Interviewer: The target is a DUF600 family protein from Bhargavaea, and the binder is a 64-residue minibinder. What are the two sequences?

Designer: Here they are.
Target: MDTTNLETTTQQLIETIIESVPADWDKIMFYGENRGERADYFYYFFRKDSPEFLPDAEMHYILDLDPTDYHEQTDKINHLILKLAGEFKALGREPFTTMTLMIDDAGGLDLNYGYDPLPFGRAEDYEMKFTKKYVVPEWKARGGRPEKSAMRRVFELFFK
Starting binder: MVELRKAVKNPRREATARLIRVPGSYIVELEIDDKEERESNIKQYSFKTRDAALEKYEEVARSL

Predicted starting complex, target first:
């Protein structure tokens, strides 16, 4: 059982996510979905030594990034999610439907795969639950405050 | 290079701990395949010294 392709694709995906963050960061929280013919994802990153965080969807607006570069990175990440799921199939394994990936700047990694069928929709349909489960606790642990914070801007984007 | 390894496997769960030497550091890896919850997880912790990595490895290995 040769898992070299799966390990290489995992490394490529992690590297691509890291390279897509245009600022100093110390934590990335990534969620991806494999829906067969398409993938979908979102992530958050925390600025280094700060309670401040940004969602990937907001970073190009806030940081004045080229929209073409953002779309190219998005396409590459989605392609790698699908490629990784295909490599599960190539090994005779049930392909995942969800993946959650936590990365820190000290070489820490936590990668979780889920296999439950996905409801009709998009990754962002889960985003509020994800942020309440992972992002908000981390923000609070870093001394984050509700008023006039990056967290407030995140809430306004996700329809309360 | 894997320097240390311990695994506990049963029909409900497979767990493996590894101490891995790589250029410039040591990695402690925990891999769990939870067959009842239908879930897979890989955690990695990086250390600059073998002594620090060994301490974490023994902690992780005891908890398998």
């Amino acid at each position: 059982m040769d898992t070299t392709n799966l390990e290489t694709t995992t490394q490529q995906l992690i590297e691509t996510i890291i390279e897509s963050v245009p600022a100093d960061w110390d934590k990335i929280m990534f969620y991806g979905e494999n829906r067969g013919e398409r993938a979908d994802y979102f992530y958050y990153f925390f600025r280094k030594d700060s309670p401040e965080f940004l969602p990937d969807a907001e970073m190009h607006y806030i940081l004045d990034l080229d929209p073409t570069d953002y779309h190219e990175q998005t396409d590459k990440i989605n392609h790698l999610i699908l490629k990784l799921a295909g490599e599960f199939k190539a090994l005779g394994r049930e392909p995942f439907t969800t993946m959650t990936l936590m990365i820190d700047d000290a070489g820490g990694l936590d990668l979780n795969y889920g296999y439950d069928p996905l409801p009709f929709g998009r990754a962002e349909d889960y985003e509020m639950k994800f942020t309440k489960k992972y992002v908000v606790p981390e923000w609070k642990a870093r001394g984050g405050r509700p008023e006039k914070s990056a967290m407030r801007r995140v809430f306004e984007l996700f329809f309360k | 290079m894997v320097e240390l390894r311990k695994a506990v496997k049963n029909p409900r769960r497979e767990a493996t701990a590894r101490l891995i030497r790589v250029p410039g550091s040591y990695i402690v890896e925990l891999e769990i395949d939870d067959k009842e919850e239908r879930e897979s997880n890989i955690k990695q912790y990086s250390f600059k010294t073998r002594d620090a990595a060994l301490e974490k490895y023994e902690e992780v290995a005891r908890s398998l």
Every effect discussed here is computed, not measured: it comes from predicted structures and from scoring how the two proteins meet.

Interviewer: Begin with R38E. R38 sits on the binder's strand 4. What does the edit do?

Designer: It sharply decreases predicted affinity, so the starting design remains the best design so far. In that design, R38 forms a salt bridge with the target's E94, hydrogen-bonds to the backbone of the target's Y115 and rests against that tyrosine. With E38, the model no longer settles on a reliable placement, so no new contacts can be read. A likely reason is charge: glutamate would face E94 with the same negative sign.

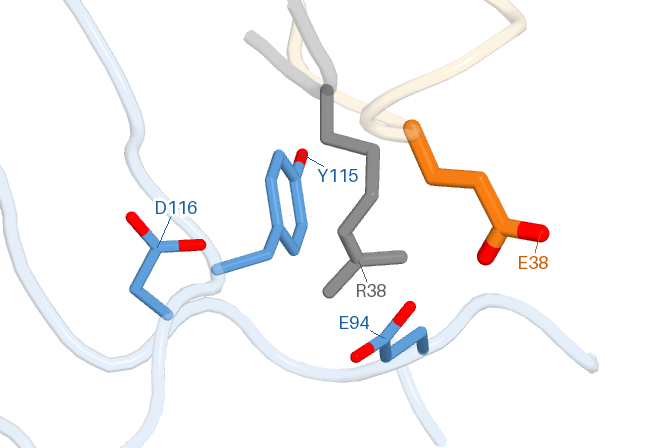
R38E near the target's E94, Y115 and D116, laid onto the earlier design's pose; old side chain gray, new one orange, target residues blue. These views use one predicted model apiece and draw its polar contacts as dashes; the text follows the consensus of the predictions, so the two can differ.

Interviewer: Next is Q44F, further along the same strand. How does this mutant compare?

Designer: It is strongly disfavored by the calculation, and the starting design stands. Q44 pairs backbone to backbone with the target's L109 and also lies against it. The F44 mutant has no dependable predicted pose. Phenylalanine is bulkier and cannot hydrogen-bond through its side chain, which may suit this spot poorly, but the contacts don't settle the matter.

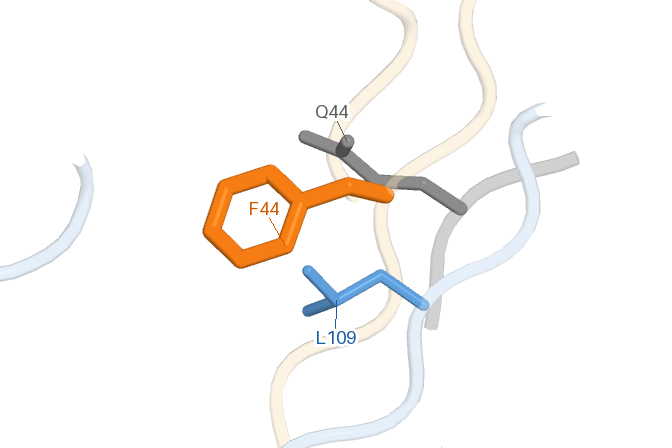
Q44F beside the target's L109.

Interviewer: What about K43W, right next door?

Designer: The modelled interface deteriorates badly, and the edit is dropped. K43 packs against the target's D110 and forms a salt bridge with it. Once tryptophan takes its place, the predicted complex loses its definition. Tryptophan carries no charge, so the attraction to D110 is gone, and that probably contributes.

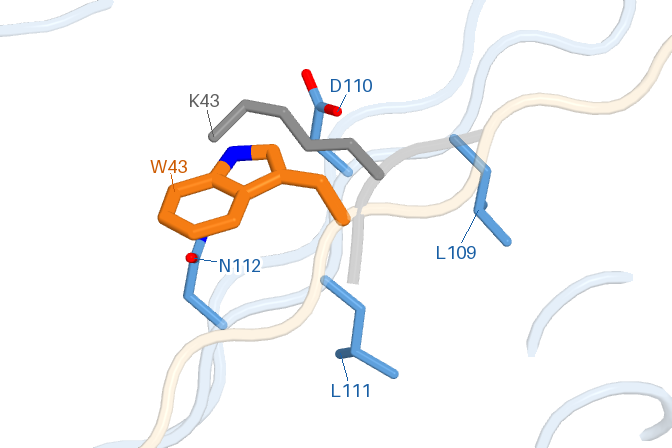
K43W near the target's D110, with L109, L111 and N112 also drawn.

Interviewer: Back to position 38, now with R38Q. Glutamine is polar but neutral. What happens?

Designer: Predicted affinity again falls by a large margin, and the best design so far is still the starting one. The old arginine contacts are the salt bridge to E94 and the bond and packing at Y115. None can be confirmed for Q38, because the pose is uncertain. Glutamine can still hydrogen-bond but has no positive charge to offer E94, which suggests that avoiding a negative charge here is not enough.

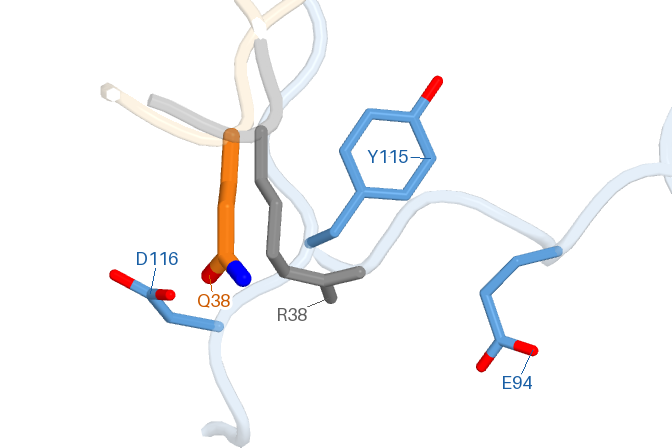
R38Q near the target's E94, Y115 and D116.

Interviewer: S40W puts a large aromatic residue in the middle of strand 4. What is the result?

Designer: The modelled interface improves greatly, and S40W is carried forward into the new best design so far. S40 makes a backbone hydrogen bond to the target's N112, pairs backbone to backbone with Y113, packs on Y113 and hydrogen-bonds to Y115. W40 keeps the backbone pairing with Y113 but gives up the bonds to N112 and Y115. In return it packs against L6 and F88 from the target's helices, R93 from a loop, and Y113. Elsewhere, the binder's D33 gains a salt bridge with R93, and I42 now packs on Y113. The likely reason is that a broad aromatic side chain covers a largely nonpolar patch that serine is too small to reach.

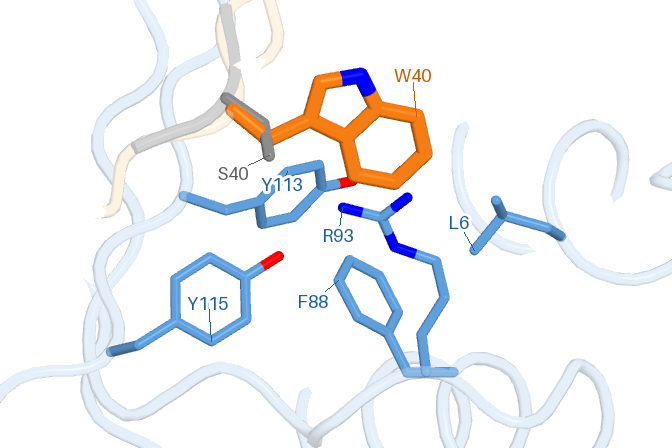
S40W near the target's L6, F88, R93, Y113 and Y115.

Interviewer: With W40 in place, three edits come together: D33Y/N41D/I42L. What does the calculation say?

Designer: It strongly disfavors the combination, so the W40 design is kept. Before the edits, D33 on strand 3 holds R93 in a salt bridge. N41 hydrogen-bonds to D110 and to the backbone of L111, while I42 pairs with L111 through its backbone and packs on Y113. None of these contacts can be traced with confidence in the mutant. N41D would set a negative charge near the negative D110, a plausible problem, but the three effects can't be separated.

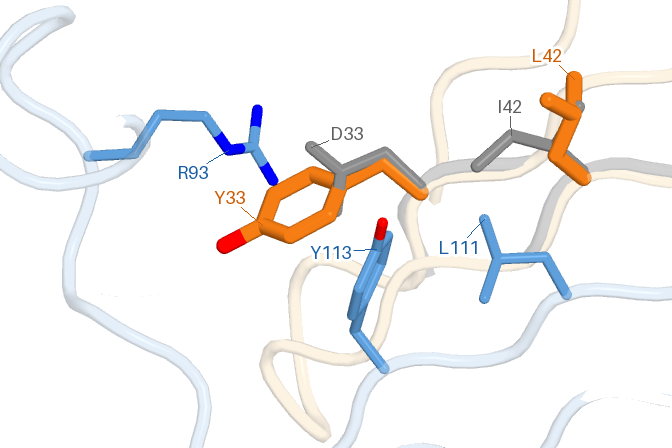
D33Y and I42L, from the triple mutant, near the target's R93, L111 and Y113, laid onto the earlier design's pose.

Interviewer: Another triple: R38M/E39R/S46T. How does it fare?

Designer: Predicted affinity drops heavily, and the best design so far is unchanged. Here the contacts can be read. M38 still packs on Y115 but loses both the salt bridge to E94 and the hydrogen bond to Y115's backbone. R39, like E39 before it, only grazes the target around N112, Y113 and Y115. T46 still packs on G107 and adds a hydrogen bond to its backbone. The missing charge at 38 is the clearest loss, though the edits were not tested apart.

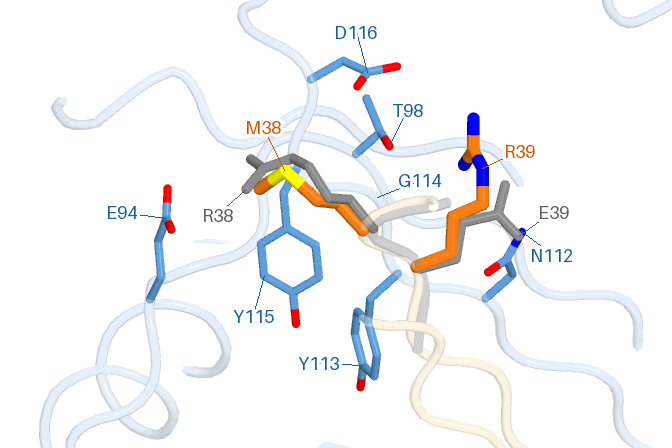
R38M and E39R, from the triple mutant, near the target's E94, T98, N112, Y113, G114, Y115 and D116.

Interviewer: And N41H/I42A/Q44R, three neighbors on strand 4?

Designer: This mutant ranks far below the W40 design, which stays in place. The original residues line up along the target strand: N41 bonds to D110 and L111's backbone, I42 pairs with L111 and packs on Y113, and Q44 pairs with L109. The mutant's predicted pose is too uncertain to show what replaces them. Alanine is much smaller than isoleucine, so I42A may give up packing on Y113, but its share of the loss is unknown.

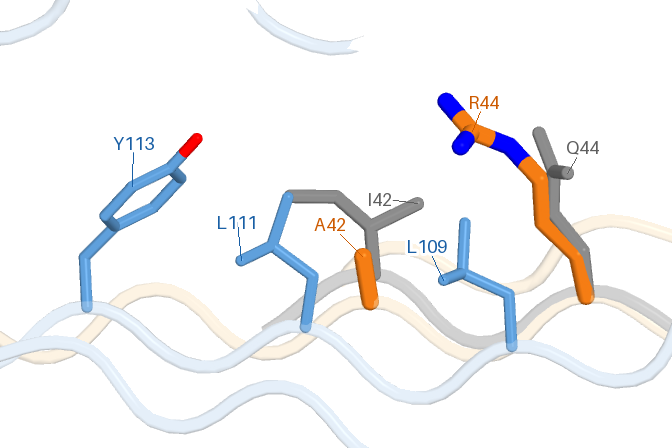
I42A and Q44R, from the triple mutant, near the target's L109, L111 and Y113, laid onto the earlier design's pose.

Interviewer: D33L/R38M/E39N changes two charged contacts at once. What follows?

Designer: A large decrease in predicted affinity, and the edits are not kept. L33 has no lasting contact with the target, so the salt bridge to R93 disappears. M38 merely brushes Y113, G114 and Y115, without R38's link to E94. N39 does gain hydrogen bonds, one to N112 and one to Y113's backbone, yet W40 loses its packing on L6. Leucine and methionine can't replace the lost charge pairs, which probably outweighs the gain at 39.

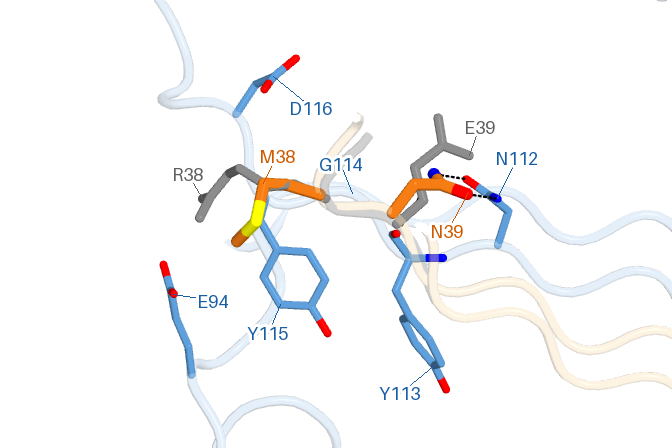
R38M and E39N, from the triple mutant, near the target's E94, N112, Y113, G114, Y115 and D116.

Interviewer: In D33E/R38F/E39S, position 33 keeps its negative charge. Does the outcome differ?

Designer: No, the modelled interface still deteriorates greatly, and the W40 design remains the reference. E33 preserves the salt bridge with R93, and S39 touches the target as lightly as E39 did. F38 packs on Y115 but has neither the salt bridge to E94 nor the hydrogen bond to Y115's backbone. An aromatic ring appears unable to make up for arginine's charge, although the three edits were only seen together.

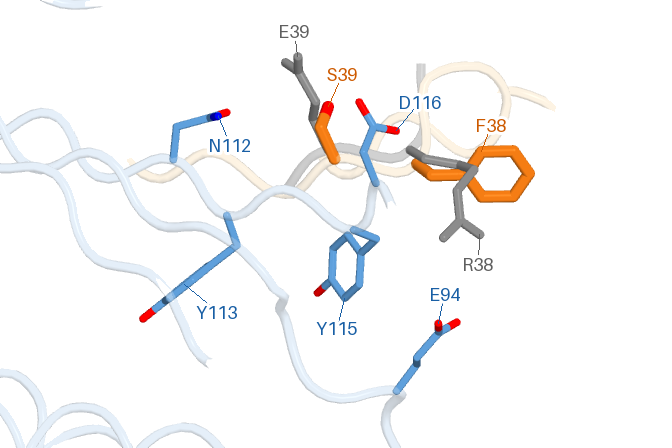
R38F and E39S, from the triple mutant, near the target's E94, N112, Y113, Y115 and D116.

Interviewer: N10R/E39Q/Y45W falls mostly outside the main contacts. How is it scored?

Designer: It is favored by the calculation, a clear gain, and all three edits join the best design so far. The contacts hardly change. Position 10, on strand 1, has no steady contact before or after. Q39 skims N112, Y113 and Y115 just as E39 did. W45 makes only a faint touch on G107, where Y45 had none. That is too little to explain the improvement, and no single edit can claim it.

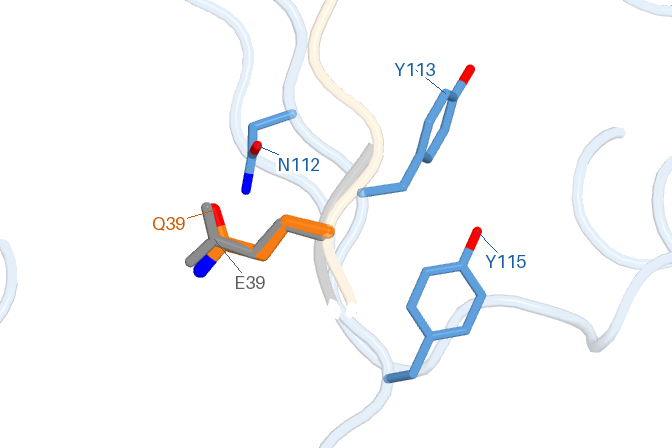
E39Q, from the triple mutant, near the target's N112, Y113 and Y115.

Interviewer: Now E31N on strand 3, made on top of those edits. What changes?

Designer: Predicted affinity increases plainly, and N31 is carried forward. Neither E31 nor N31 has a steady contact with the target, so the interface offers no explanation. The edit swaps a negative side chain for a neutral polar one, but how that helps can't be told from the contacts.

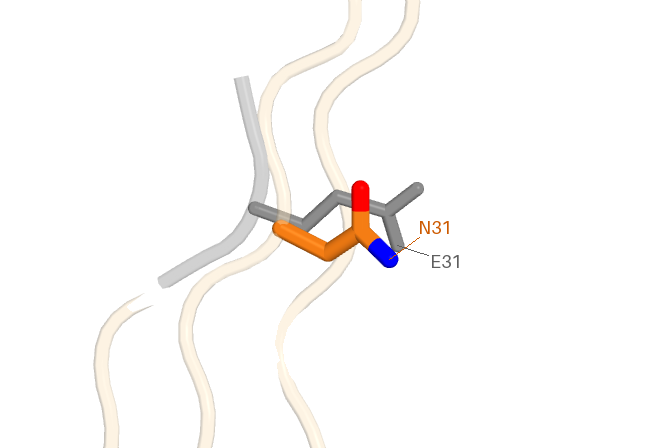
E31N on the binder's strand 3, with no target residue close enough to be drawn.

Interviewer: Position 44 returns with Q44K. What does lysine do there?

Designer: Practically nothing: the mutant is level with the best design so far, which is retained. K44 pairs with L109 backbone to backbone and packs on it, exactly as Q44 does. Both side chains are long, flexible and polar, which may be why the exchange is tolerated here.

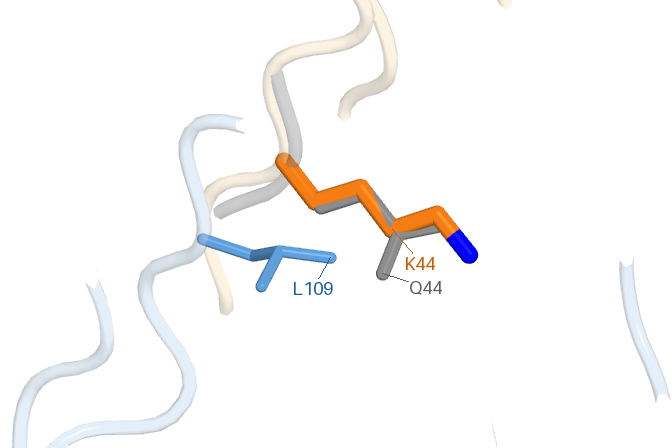
Q44K beside the target's L109.

Interviewer: E14I/S46R/V60L spreads its edits over strand 2, strand 4 and the helix. Where does it land?

Designer: On a par with the design it was made from, so nothing is carried forward. Positions 14 and 60 have no steady contact with the target, whichever residue is there. R46 packs on G107 as S46 did. With the contacts preserved, a flat result is reasonable, though small opposing effects could be hidden in the combination.

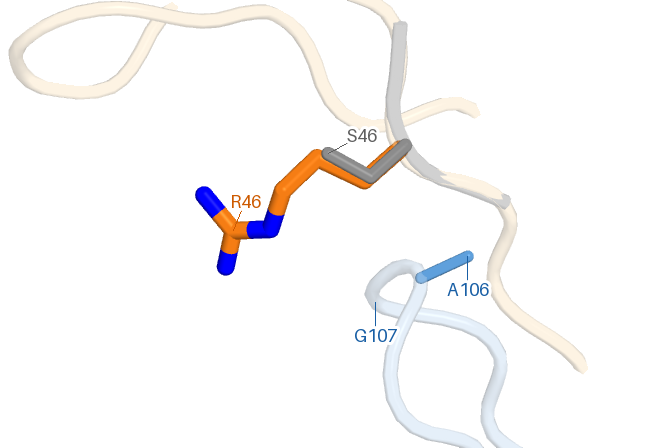
S46R, from the triple mutant, near the target's A106 and G107.

Interviewer: R38D puts a shorter acidic residue at position 38. How does the mutant score?

Designer: Far worse than the best design so far, which keeps its arginine. D38 still packs on Y115, but the salt bridge with E94 and the bond to Y115's backbone are lost. It also sits close to the target's D116, which has the same charge. Repulsion between these acidic groups likely adds to the loss of attraction.

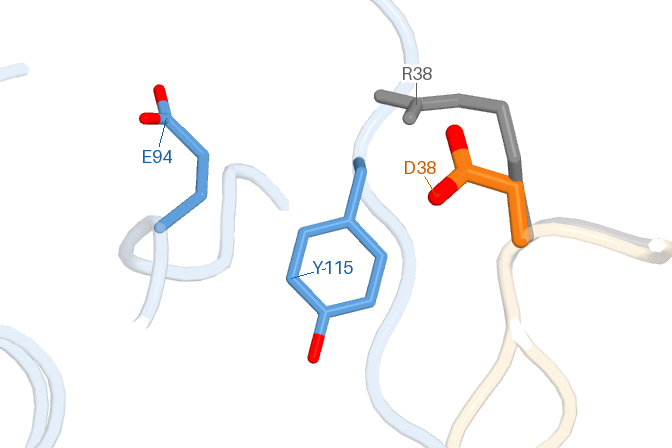
R38D near the target's E94 and Y115.

Interviewer: R18Y is on strand 2, at the margin of the interface. Does it matter?

Designer: Not noticeably: predicted affinity holds steady, and R18 is kept. R18 has only a glancing contact with the target's E7, and Y18 has no steady contact at all. So slight a touch probably contributes little, even between opposite charges.

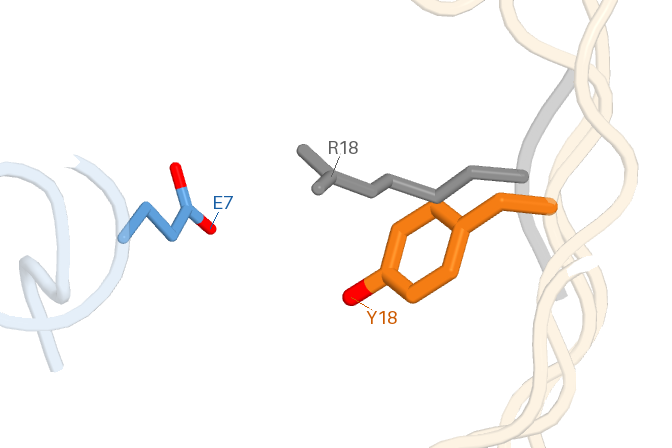
R18Y near the target's E7.

Interviewer: Then R38W/Q39H/W40M, which moves the tryptophan from 40 to 38. What is the effect?

Designer: The calculation disfavors it by a wide margin, and the best design so far is untouched. R38 had its links to E94 and Y115, and W40 its packing on L6, F88, R93 and Y113. The mutant's pose is too doubtful to show whether anything replaces them. It gives up both the charge at 38 and the aromatic ring at 40, a plausible double loss, but the edits can't be weighed separately.

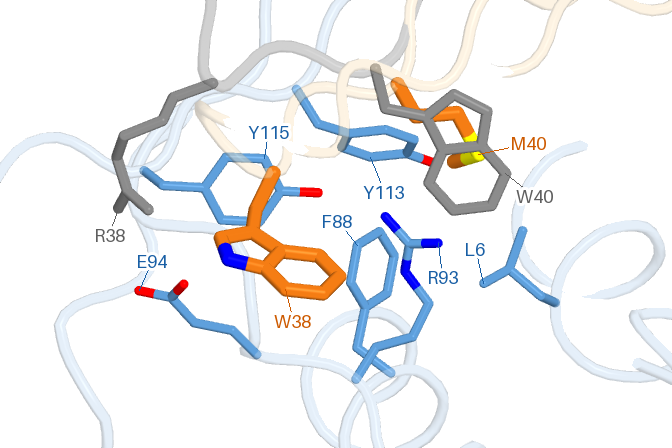
R38W and W40M, from the triple mutant, near the target's L6, F88, R93, E94, Y113 and Y115, laid onto the earlier design's pose.

Interviewer: D33Q changes position 33 alone. What does that show?

Designer: Predicted affinity decreases, plainly but not drastically, and D33 stays. Q33 replaces the salt bridge to R93 with a hydrogen bond. The binder's K35 also no longer sits close to R93, which removes a pairing of like charges, yet the mutant still ranks lower. The negative charge at 33 seems to be worth more than a neutral polar contact.

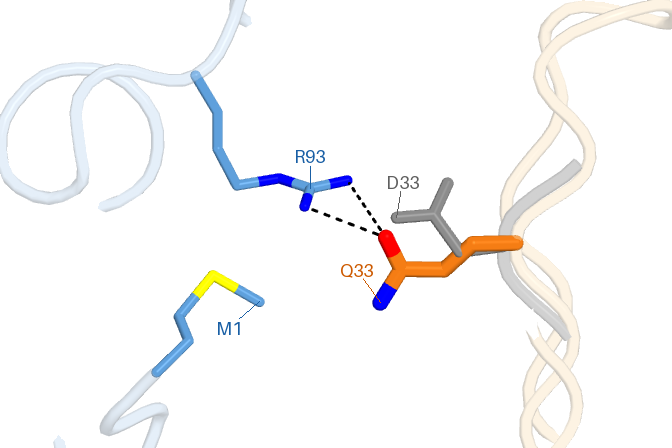
D33Q near the target's R93 and M1.

Interviewer: Which design is the overall best, and what is its sequence?

Designer: It is the one carrying N10R/E31N/E39Q/S40W/Y45W, predicted to be far better than the start.
Final binder: MVELRKAVKRPRREATARLIRVPGSYIVELNIDDKEERQWNIKQWSFKTRDAALEKYEEVARSL

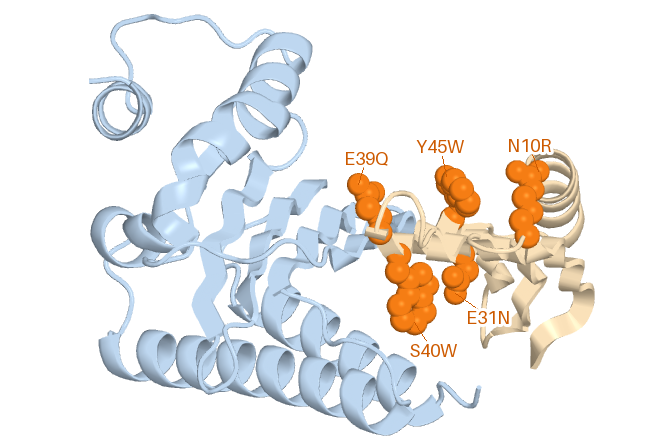
The whole final complex, target pale blue and binder pale orange, with the side chains that differ from the start as orange spheres.

Interviewer: What does this target want from a binder?

Designer: The predictions favor a strand laid along the target's G107 to Y115 stretch, with a few side chains doing specific work.

Position 38 calls for arginine, reaching E94 and Y115. Glutamate, glutamine and aspartate each cost a great deal alone, and every combination that replaced R38 with methionine, phenylalanine or tryptophan also fell far behind.

Position 40 favors a large aromatic. Tryptophan there, covering L6, F88, R93 and Y113, is the one edit shown by itself to bring a large gain.

Position 33 favors a negative charge facing R93. Aspartate beats glutamine; glutamate keeps the salt bridge but was only seen alongside the loss of R38.

Position 43 favors lysine near D110 over tryptophan, the only alternative tried. Position 44 accepts glutamine or lysine but not phenylalanine, though phenylalanine was tested before W40 was present. N41 and I42 make good contacts, but they were changed only in groups, so their individual worth is unproven.

The things to avoid are acidic residues facing E94 and D116, and trading a charge pair for a nonpolar side chain. Away from the interface there is more freedom: E31N helps for reasons the contacts don't reveal, and R18Y makes no real difference.